Side-chain changes in a minibinder for a Clostridioides difficile M48 family metallopeptidase

Target sequence: KCLYVGEEYHLVIKELLRDSVKKSNCRITINEYQIVVQTNDTSTDFIKKSLKSWYKMESERIVLERIDFLKLNCEIMKQLVPASVKVKEQNKRWGSCTAQKNIYINSKISMARLDVIDYVIIHEFSHLVHMNHSKKFYDLVKSIMPDYKDKENWLKINGYKIII

Starting binder sequence: DAELDRLIDELEAASESERRRVERAIRRRLRRIARRARRRNPGARVRLSLEDLGDDRYRVILAFWADGIDEFTKYEFERRPQ

Predicted complex (target, then binder):
Amino acid sequence: KCLYVGEEYHLVIKELLRDSVKKSNCRITINEYQIVVQTNDTSTDFIKKSLKSWYKMESERIVLERIDFLKLNCEIMKQLVPASVKVKEQNKRWGSCTAQKNIYINSKISMARLDVIDYVIIHEFSHLVHMNHSKKFYDLVKSIMPDYKDKENWLKINGYKIII
Amino acid sequence: DAELDRLIDELEAASESERRRVERAIRRRLRRIARRARRRNPGARVRLSLEDLGDDRYRVILAFWADGIDEFTKYEFERRPQ
Repeated sequence: KCLYVGEEYHLVIKELLRDSVKKSNCRITINEYQIVVQTNDTSTDFIKKSLKSWYKMESERIVLERIDFLKLNCEIMKQLVPASVKVKEQNKRWGSCTAQKNIYINSKISMARLDVIDYVIIHEFSHLVHMNHSKKFYDLVKSIMPDYKDKENWLKINGYKIII
Repeated sequence: DAELDRLIDELEAASESERRRVERAIRRRLRRIARRARRRNPGARVRLSLEDLGDDRYRVILAFWADGIDEFTKYEFERRPQ
């Protein structure tokens, strides 16, 4: 079972039996019930790396779409302008914001619920104004997402499931 | 895409002197694939790339998003000239 946007999907591996193909390849698709990996290389390492690549690309797409959504629906978010937003693999955190205003979001974030993804974005964007986790920082987060503690709690409870 | 497959095979076998020419050919083919996809479906979002992973390793990504359909294809290979 694999998480995607807060839902569990059945992982289905379909082996491609093409004798003429000498390089490892895969195609990953998703439907309402399944994440399907079609591949000529069924090794665990290749499948895991391929899923990591797929989740990273989905995270990049979803984060950009949600940033646009948040800016359309929240005046405060329109005013928060980072130097960059990038998705990268991170082992110990869901996101970060540097002093230079570069925001990094975990490449597995596409496994989380959509509203939790929004929370992580809001959290990191709020660091553009308040670098530490002061009362003013959380007041800003709460002004954008009043129920942010529910999303924070989801990550505490379900974070261990966000693994490939 | 048969032509992309052929170009990937060519890069696998490419000498150092041919390497950049074949890389450019692959990127050109990817741009052409992207343009065709957008013409067939103007609402499609497309991300196609040739990534240099270092140590003569490469990754090609073909990702297409259209209403109701997501497709992702990955190739990984290593350049091994004779």

The site on the metallopeptidase comprises a strand from Ser24 to Thr29, the preceding loop with Lys22 and Lys23, and a helical face from Phe46 to Asp68. The 82-residue binder pairs its third strand with the target strand, while its first two strands face the helical surface and its first helix lies near the loop.

All structures and outcomes here are computed, not measured: each gain or loss in binding reflects how a structure prediction model scores that variant's interface. Each variant is built on and compared with the baseline, the best design so far, beginning with the starting binder. Changes always refer to binder residues.

1. What does p.Tyr75Lys do in the binder's third strand? Result: The variant ranks about level with the baseline, which stays. Tyr75 rests against target Lys23 and Asn25, whereas lysine keeps only the Asn25 contact. Binder Lys74 also gains a contact with target Cys26. The aromatic ring appears dispensable here.

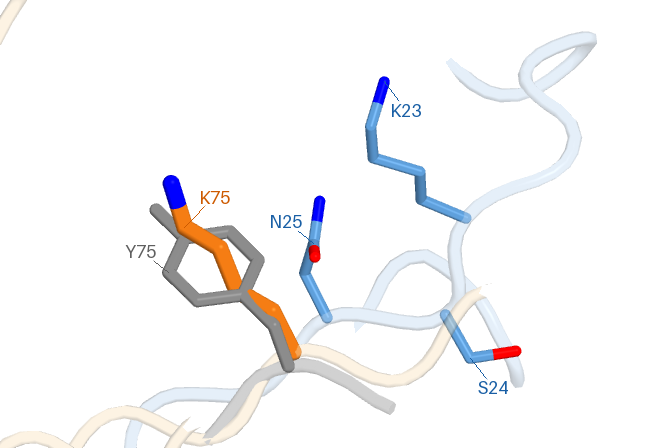
The p.Tyr75Lys change beside target Lys23, Ser24 and Asn25, with the old side chain gray, the new one orange and target residues blue. Here and below, any dashes link polar atoms that lie close in one sampled model; the text follows the consensus of the predictions, so the two can differ.

2. How does p.Glu76Arg, one position further along, fare? Result: It is computed to be strongly unfavorable and is dropped. Glu76 forms a backbone hydrogen bond with target Ser24 and lies against Phe46. With arginine, no reliable binding arrangement is predicted. A long, positive side chain may be poorly suited to a spot near target Lys49.

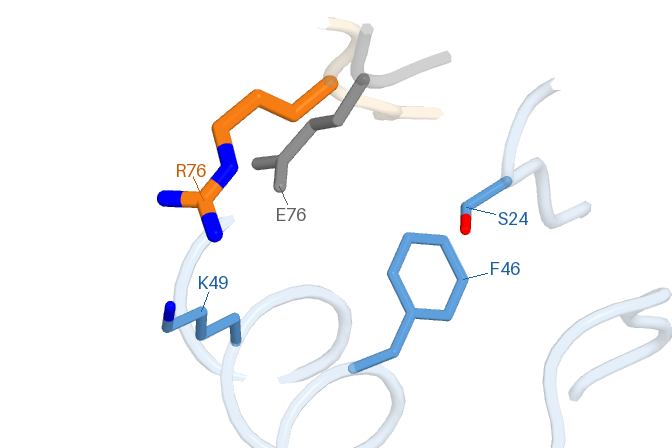
The p.Glu76Arg variant laid onto the earlier design's pose, with target Ser24, Phe46 and Lys49.

3. What follows from p.Asp70Asn, also in the third strand? Result: The variant ranks higher and becomes the baseline. Asp70 places its negative charge close to target Glu58. Asparagine is similar in size but neutral, and only grazes target Tyr4, Ile28, Thr29, Glu58 and Arg61. With no firm new contact, relief of charge repulsion is the likely explanation.

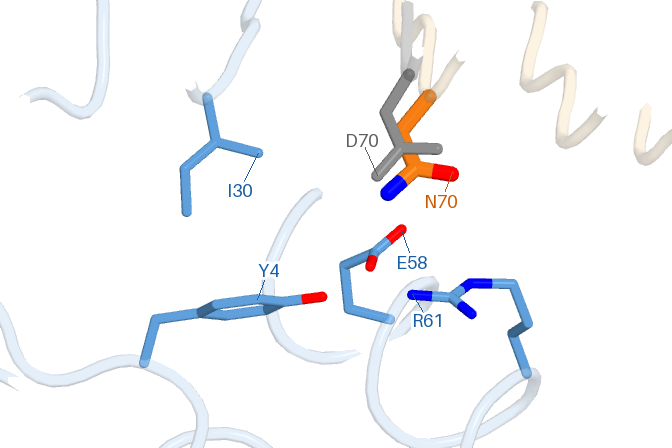
The p.Asp70Asn change among target Tyr4, Ile30, Glu58 and Arg61.

4. What is the effect of p.Glu71Ser at the neighboring position? Result: The score is essentially unchanged, and the baseline holds. Glu71 forms a salt bridge with target Arg27, while the short, neutral serine merely brushes Arg27 and Ile28. The bridge seems to contribute little, as is common for charge pairs that water can readily compete with.

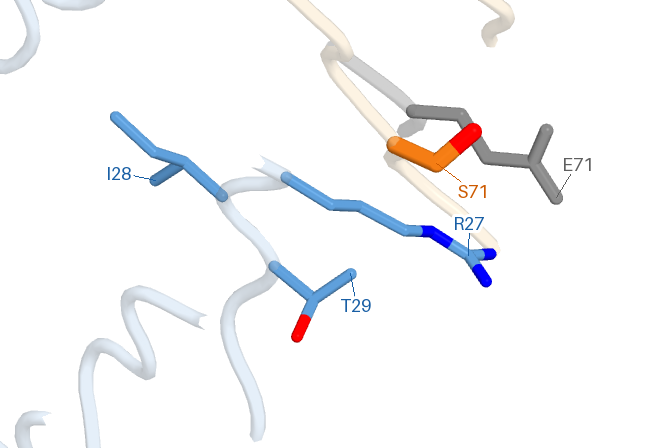
The p.Glu71Ser change opposite target Arg27, Ile28 and Thr29.

5. How does p.Arg47Lys in the first strand compare? Result: It is computed to be neutral and is not kept. Both side chains lie against target Met57 and form a salt bridge with Glu60, so a long chain with a positive tip seems to serve in either form. Elsewhere, binder Arg57 comes near the similarly charged target Lys49.

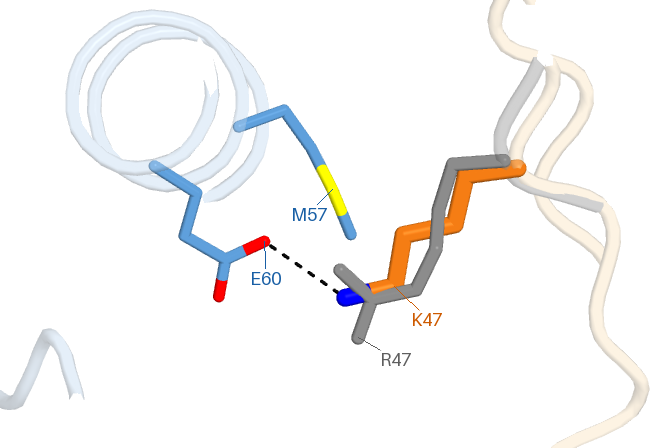
The p.Arg47Lys change with target Met57 and Glu60.

6. What happens with p.Arg45Lys on the same strand? Result: The variant ties with the baseline, which remains. Arg45, bridged to target Glu65 in the starting design, only skims Leu64 and Asp68 in the current baseline. Lysine makes the Glu65 salt bridge, and binder Asn70 gains contact with target Ile30. These additions bring no clear predicted benefit.

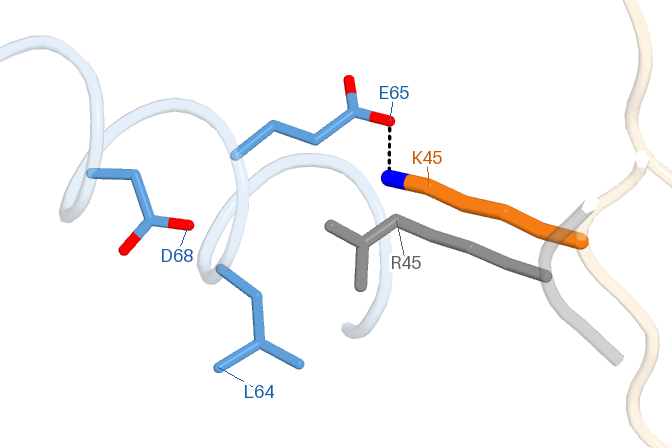
The p.Arg45Lys change near target Leu64, Glu65 and Asp68.

7. Where does p.Glu71Trp in the third strand leave the design? Result: It is far inferior by the score and is set aside. The glutamate's salt bridge to target Arg27 is no longer possible, and the model cannot place the binder with confidence. Since serine gives up that bridge without penalty, the bulk or hydrophobicity of tryptophan is the more plausible cause.

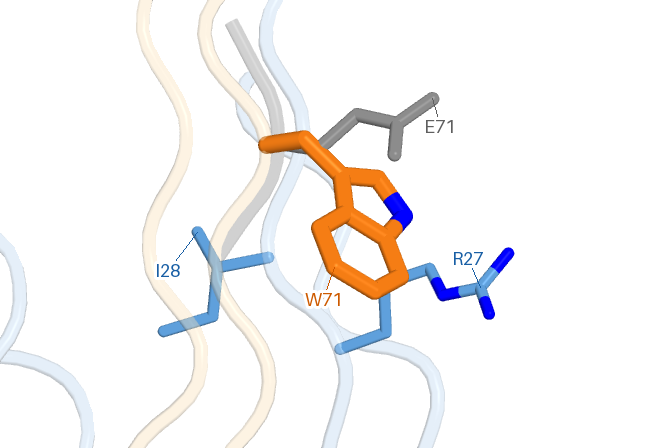
The p.Glu71Trp change with target Arg27 and Ile28.

8. How does p.Glu71Asp fare at that same position? Result: The ranking hardly moves, so Glu71 stays. Aspartate is one carbon shorter but preserves the salt bridge with target Arg27. Together, the variants at position 71 suggest that a small or medium polar side chain suffices, charged or not.

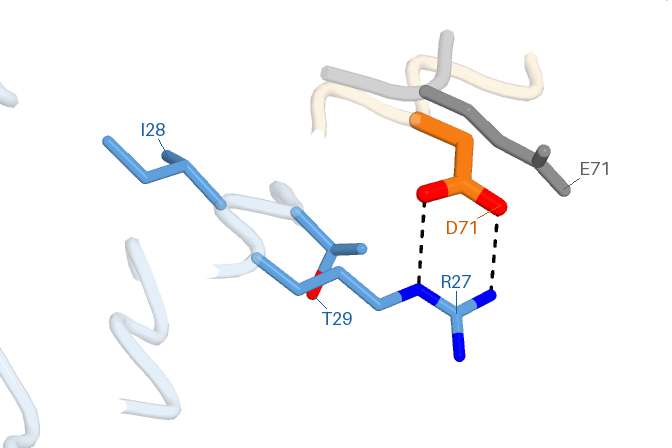
The p.Glu71Asp change beside target Arg27, Ile28 and Thr29.

9. What comes of p.Phe72Arg + p.Lys74Ser + p.Arg80Pro, in the third strand and the loop after it? Result: The combination ranks lower and is not carried forward. In the baseline, Phe72 makes a backbone hydrogen bond with target Ile28 and nestles among Ile28, Ser53, Trp54 and Met57. Lys74 bonds to the Cys26 backbone, lies against Phe46 and Ser50, and hydrogen-bonds to Ser50.

In the variant, the strand pairing slips by two residues: Arg72 bonds to the Cys26 backbone and touches Ser50, while Ser74 bonds to the Ser24 backbone. Position 80 has no lasting contact either way. Binder Asp9 and Glu12 gain salt bridges to target Lys22, and Arg45 meets Glu60, but the links from Arg47 to Met57, Tyr75 to Asn25 and Glu76 to Ser24 disappear. Arginine may be ill suited to the largely hydrophobic pocket, though no single change can be blamed.

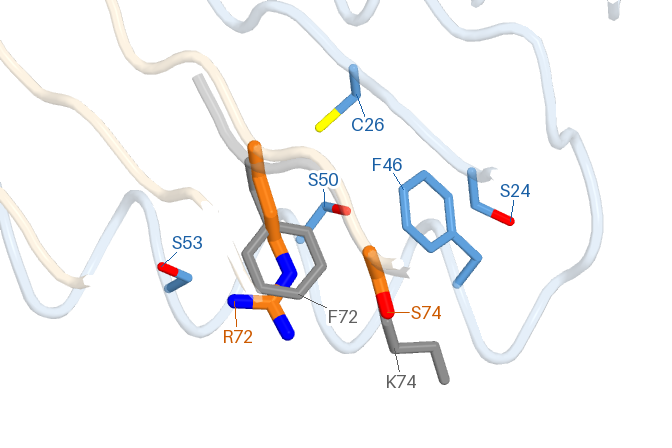
The p.Phe72Arg and p.Lys74Ser changes, with the old binder laid onto the new pose, near target Ser24, Cys26, Phe46, Ser50 and Ser53.

10. What does p.Trp65Gly + p.Lys74Thr + p.Glu76Trp do across the second and third strands? Result: The set is computed to be unfavorable, and the baseline stands. Trp65 covers target Met57 and Arg61 and hydrogen-bonds to Glu58, all of which glycine gives up. Thr74 loses the lysine's bonds to Cys26 and Ser50 and just grazes Ser24, Asn25 and Phe46. Trp76 lies on Phe46 and Lys49 but lacks the backbone bond to Ser24.

Binder Glu12 now touches target Lys22, and binder Arg45 presses against the likewise positive target Arg61. Lost packing and weaker strand pairing probably matter, but their shares cannot be separated.

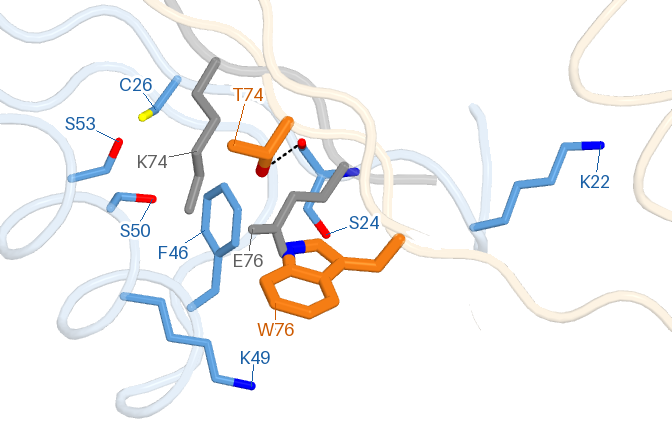
The p.Lys74Thr and p.Glu76Trp changes near target Ser24, Cys26, Phe46, Lys49 and Ser50.

11. How does p.Asp5Gln + p.Asp9Gln + p.Phe77Glu, in the first helix and third strand, compare? Result: The variant ranks far lower and is discarded. Neither aspartate holds a persistent target contact in this baseline, while Phe77 rests on target Lys23. The variant has no dependable predicted placement. Losing the ring, or two negative charges near a lysine-bearing loop, could contribute, but the cause is unresolved.

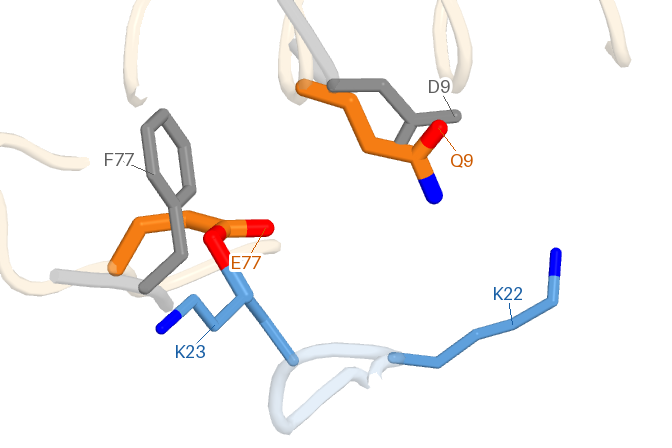
The p.Phe77Glu and p.Asp9Gln changes near target Lys22 and Lys23.

12. What is the effect of p.Lys74Met in the third strand? Result: It is far superior by the score and becomes the baseline. Methionine retains the backbone bond to target Cys26 and the packing against Phe46 and Ser50, giving up the hydrogen bond to Ser50. Binder Glu76 gains a salt bridge with target Lys49, although binder Arg57 also approaches that positive charge. Methionine probably suits the spot because it offers lysine's reach without holding a charge against Phe46 and near Lys49.

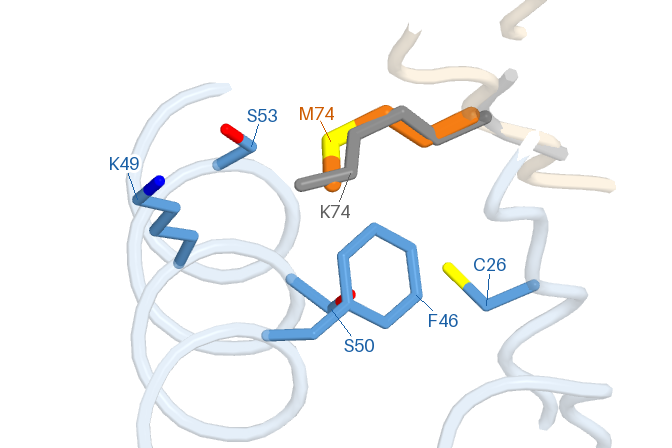
The p.Lys74Met change among target Cys26, Phe46, Lys49, Ser50 and Ser53.

13. What follows from p.Arg40Ala in the second helix? Result: The score shows no real difference, and Arg40 stays. Neither arginine nor alanine makes a sustained contact with the target, consistent with a position away from the interface.

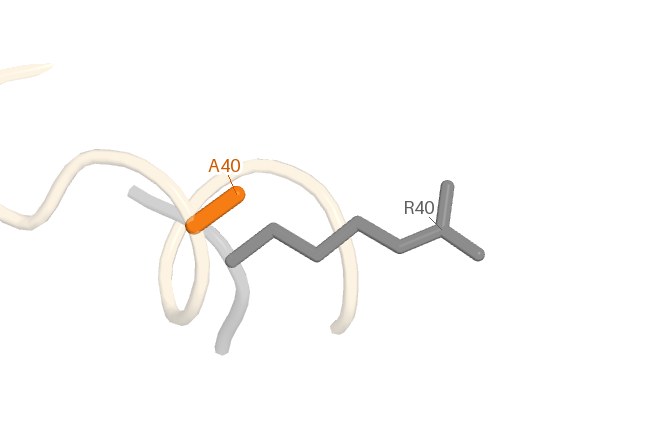
The p.Arg40Ala change, with no target residue close enough to be drawn.

14. How does p.Phe72Leu in the third strand fare? Result: The variant is inferior by the score, so Phe72 is retained. Leucine keeps the backbone bond to target Ile28 and still touches Ser53, Trp54 and Met57, but no longer packs against Ile28. New contacts from binder Asn70 to target Ile30 and Glu58, and from binder Glu71 to target Thr29, do not compensate. Hydrophobicity alone seems insufficient, and the larger, flat ring probably fills the pocket better.

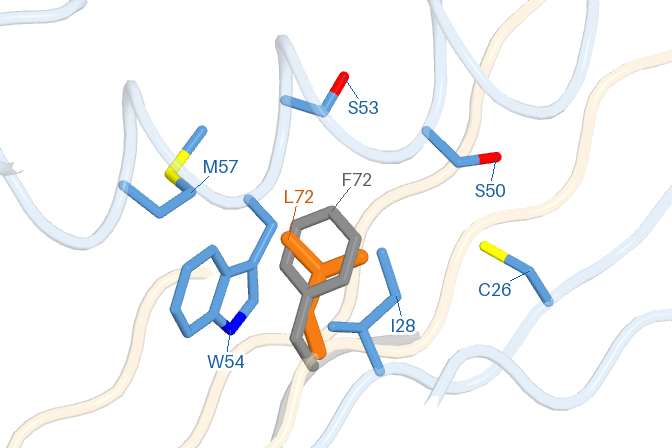
The p.Phe72Leu change among target Cys26, Ile28, Ser50, Ser53, Trp54 and Met57.

15. What happens with p.Tyr75Phe on the same strand? Result: It ranks alongside the baseline and is not adopted. Without the hydroxyl group, the ring stays on target Asn25 but loses its contact with Lys23. Lysine gives the same pattern, suggesting that this residue's contact with Lys23 matters little.

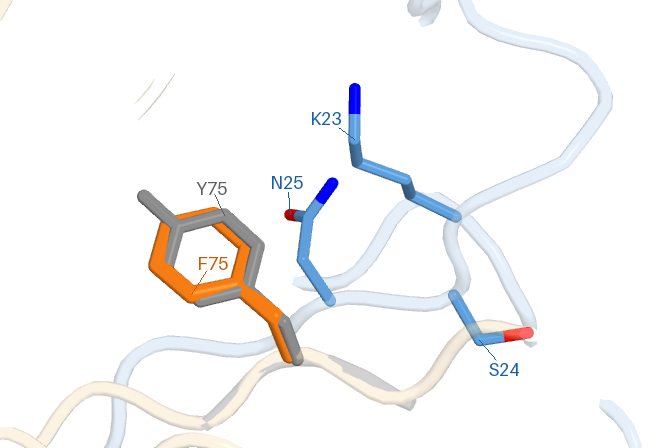
The p.Tyr75Phe change beside target Lys23, Ser24 and Asn25.

16. What does p.Glu76Asp do at the next position? Result: The change is computed to be neutral, leaving the baseline in place. Aspartate maintains the backbone bond to target Ser24 and the contact with Phe46, but loses the salt bridge to Lys49. The bridge therefore looks optional, and the poor showing of arginine here more likely reflects its positive charge or size.

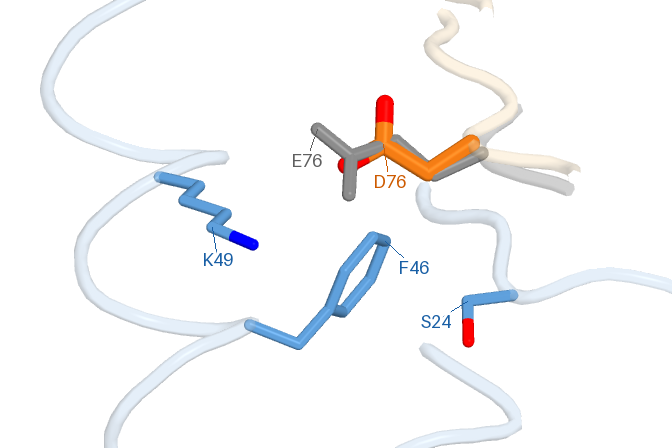
The p.Glu76Asp change with target Ser24, Phe46 and Lys49.

17. What comes of p.Glu3Arg + p.Glu12Met + p.Phe64Ile, in the first helix and second strand? Result: The combination is computed to be favorable, and all three changes enter the baseline. Glu12 only brushes target Lys22 and Lys23, whereas Met12 packs against both, plausibly along the hydrocarbon parts of their side chains. Positions 3 and 64 have no regular target contact before or after. The new packing is a possible explanation, but the changes are not tested separately, and indirect effects on the binder's fold may also count.

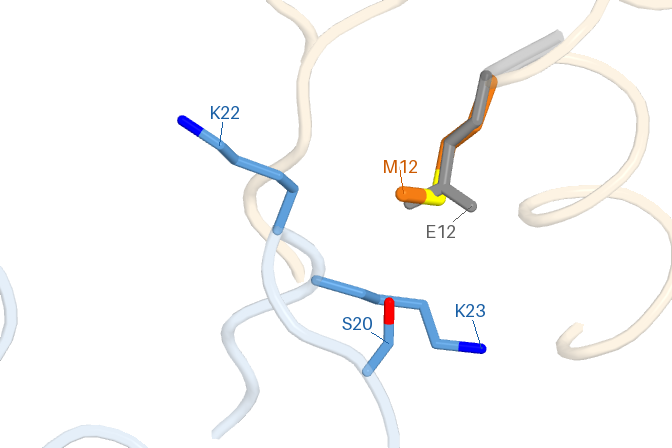
The p.Glu12Met change near target Ser20, Lys22 and Lys23.

18. How does p.Asp5Glu in the first helix compare? Result: The two designs rank about equally, and Asp5 stays. In this baseline, Asp5 forms a salt bridge with target Lys23, while the longer glutamate makes only glancing contact. This charge pair, too, appears to add little by itself.

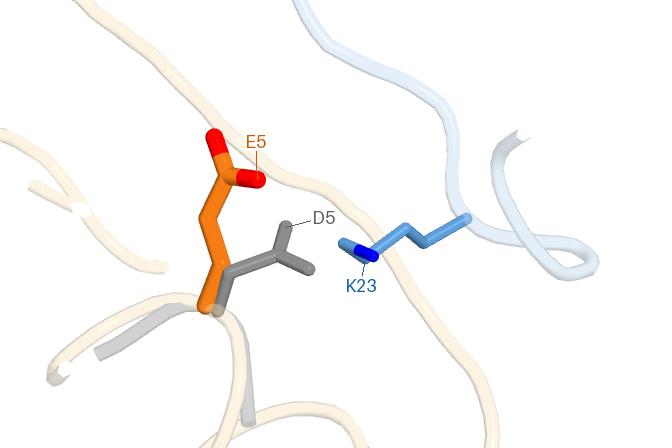
The p.Asp5Glu change beside target Lys23.

The best design overall is variant 17, which carries p.Glu3Arg + p.Glu12Met + p.Phe64Ile + p.Asp70Asn + p.Lys74Met. It ranks far higher than the starting binder, and its interface is predicted with confidence.

Final binder sequence: DARLDRLIDELMAASESERRRVERAIRRRLRRIARRARRRNPGARVRLSLEDLGDDRYRVILAIWADGINEFTMYEFERRPQ

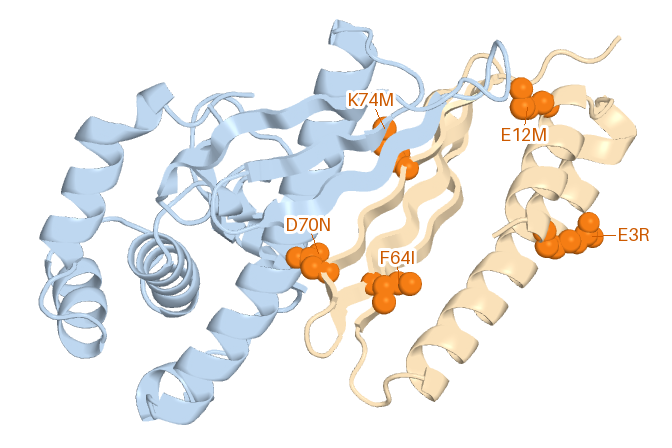
The whole final complex, with the target pale blue, the binder pale orange and side chains that differ from the start shown as orange spheres.

For this target, the predictions favor a binder strand whose positions 72, 74 and 76 pair with the backbone of target Ile28, Cys26 and Ser24. Position 72 does best with phenylalanine, seated among target Ile28, Ser53, Trp54 and Met57. Position 74 favors long, uncharged methionine against target Phe46, Lys49 and Ser50. Position 76 accepts either acidic residue, and position 70 prefers neutral asparagine to aspartate near target Glu58.

Around this core, binder Trp65 covers target Met57 and Arg61, binder Met12 lies on target Lys22 and Lys23, and binder Phe77 also touches Lys23. These are reasonable to retain, though their effects are seen only in combinations. There is more latitude elsewhere: positions 45 and 47 accept arginine or lysine, position 71 glutamate, aspartate or serine, and position 75 tyrosine, phenylalanine or lysine.

The predictions argue against arginine at 76, tryptophan at 71, leucine at 72 and combinations that disturb the strand pairing. Overall, they favor well-filled hydrophobic sites and the removal of badly placed charges more than any single salt bridge.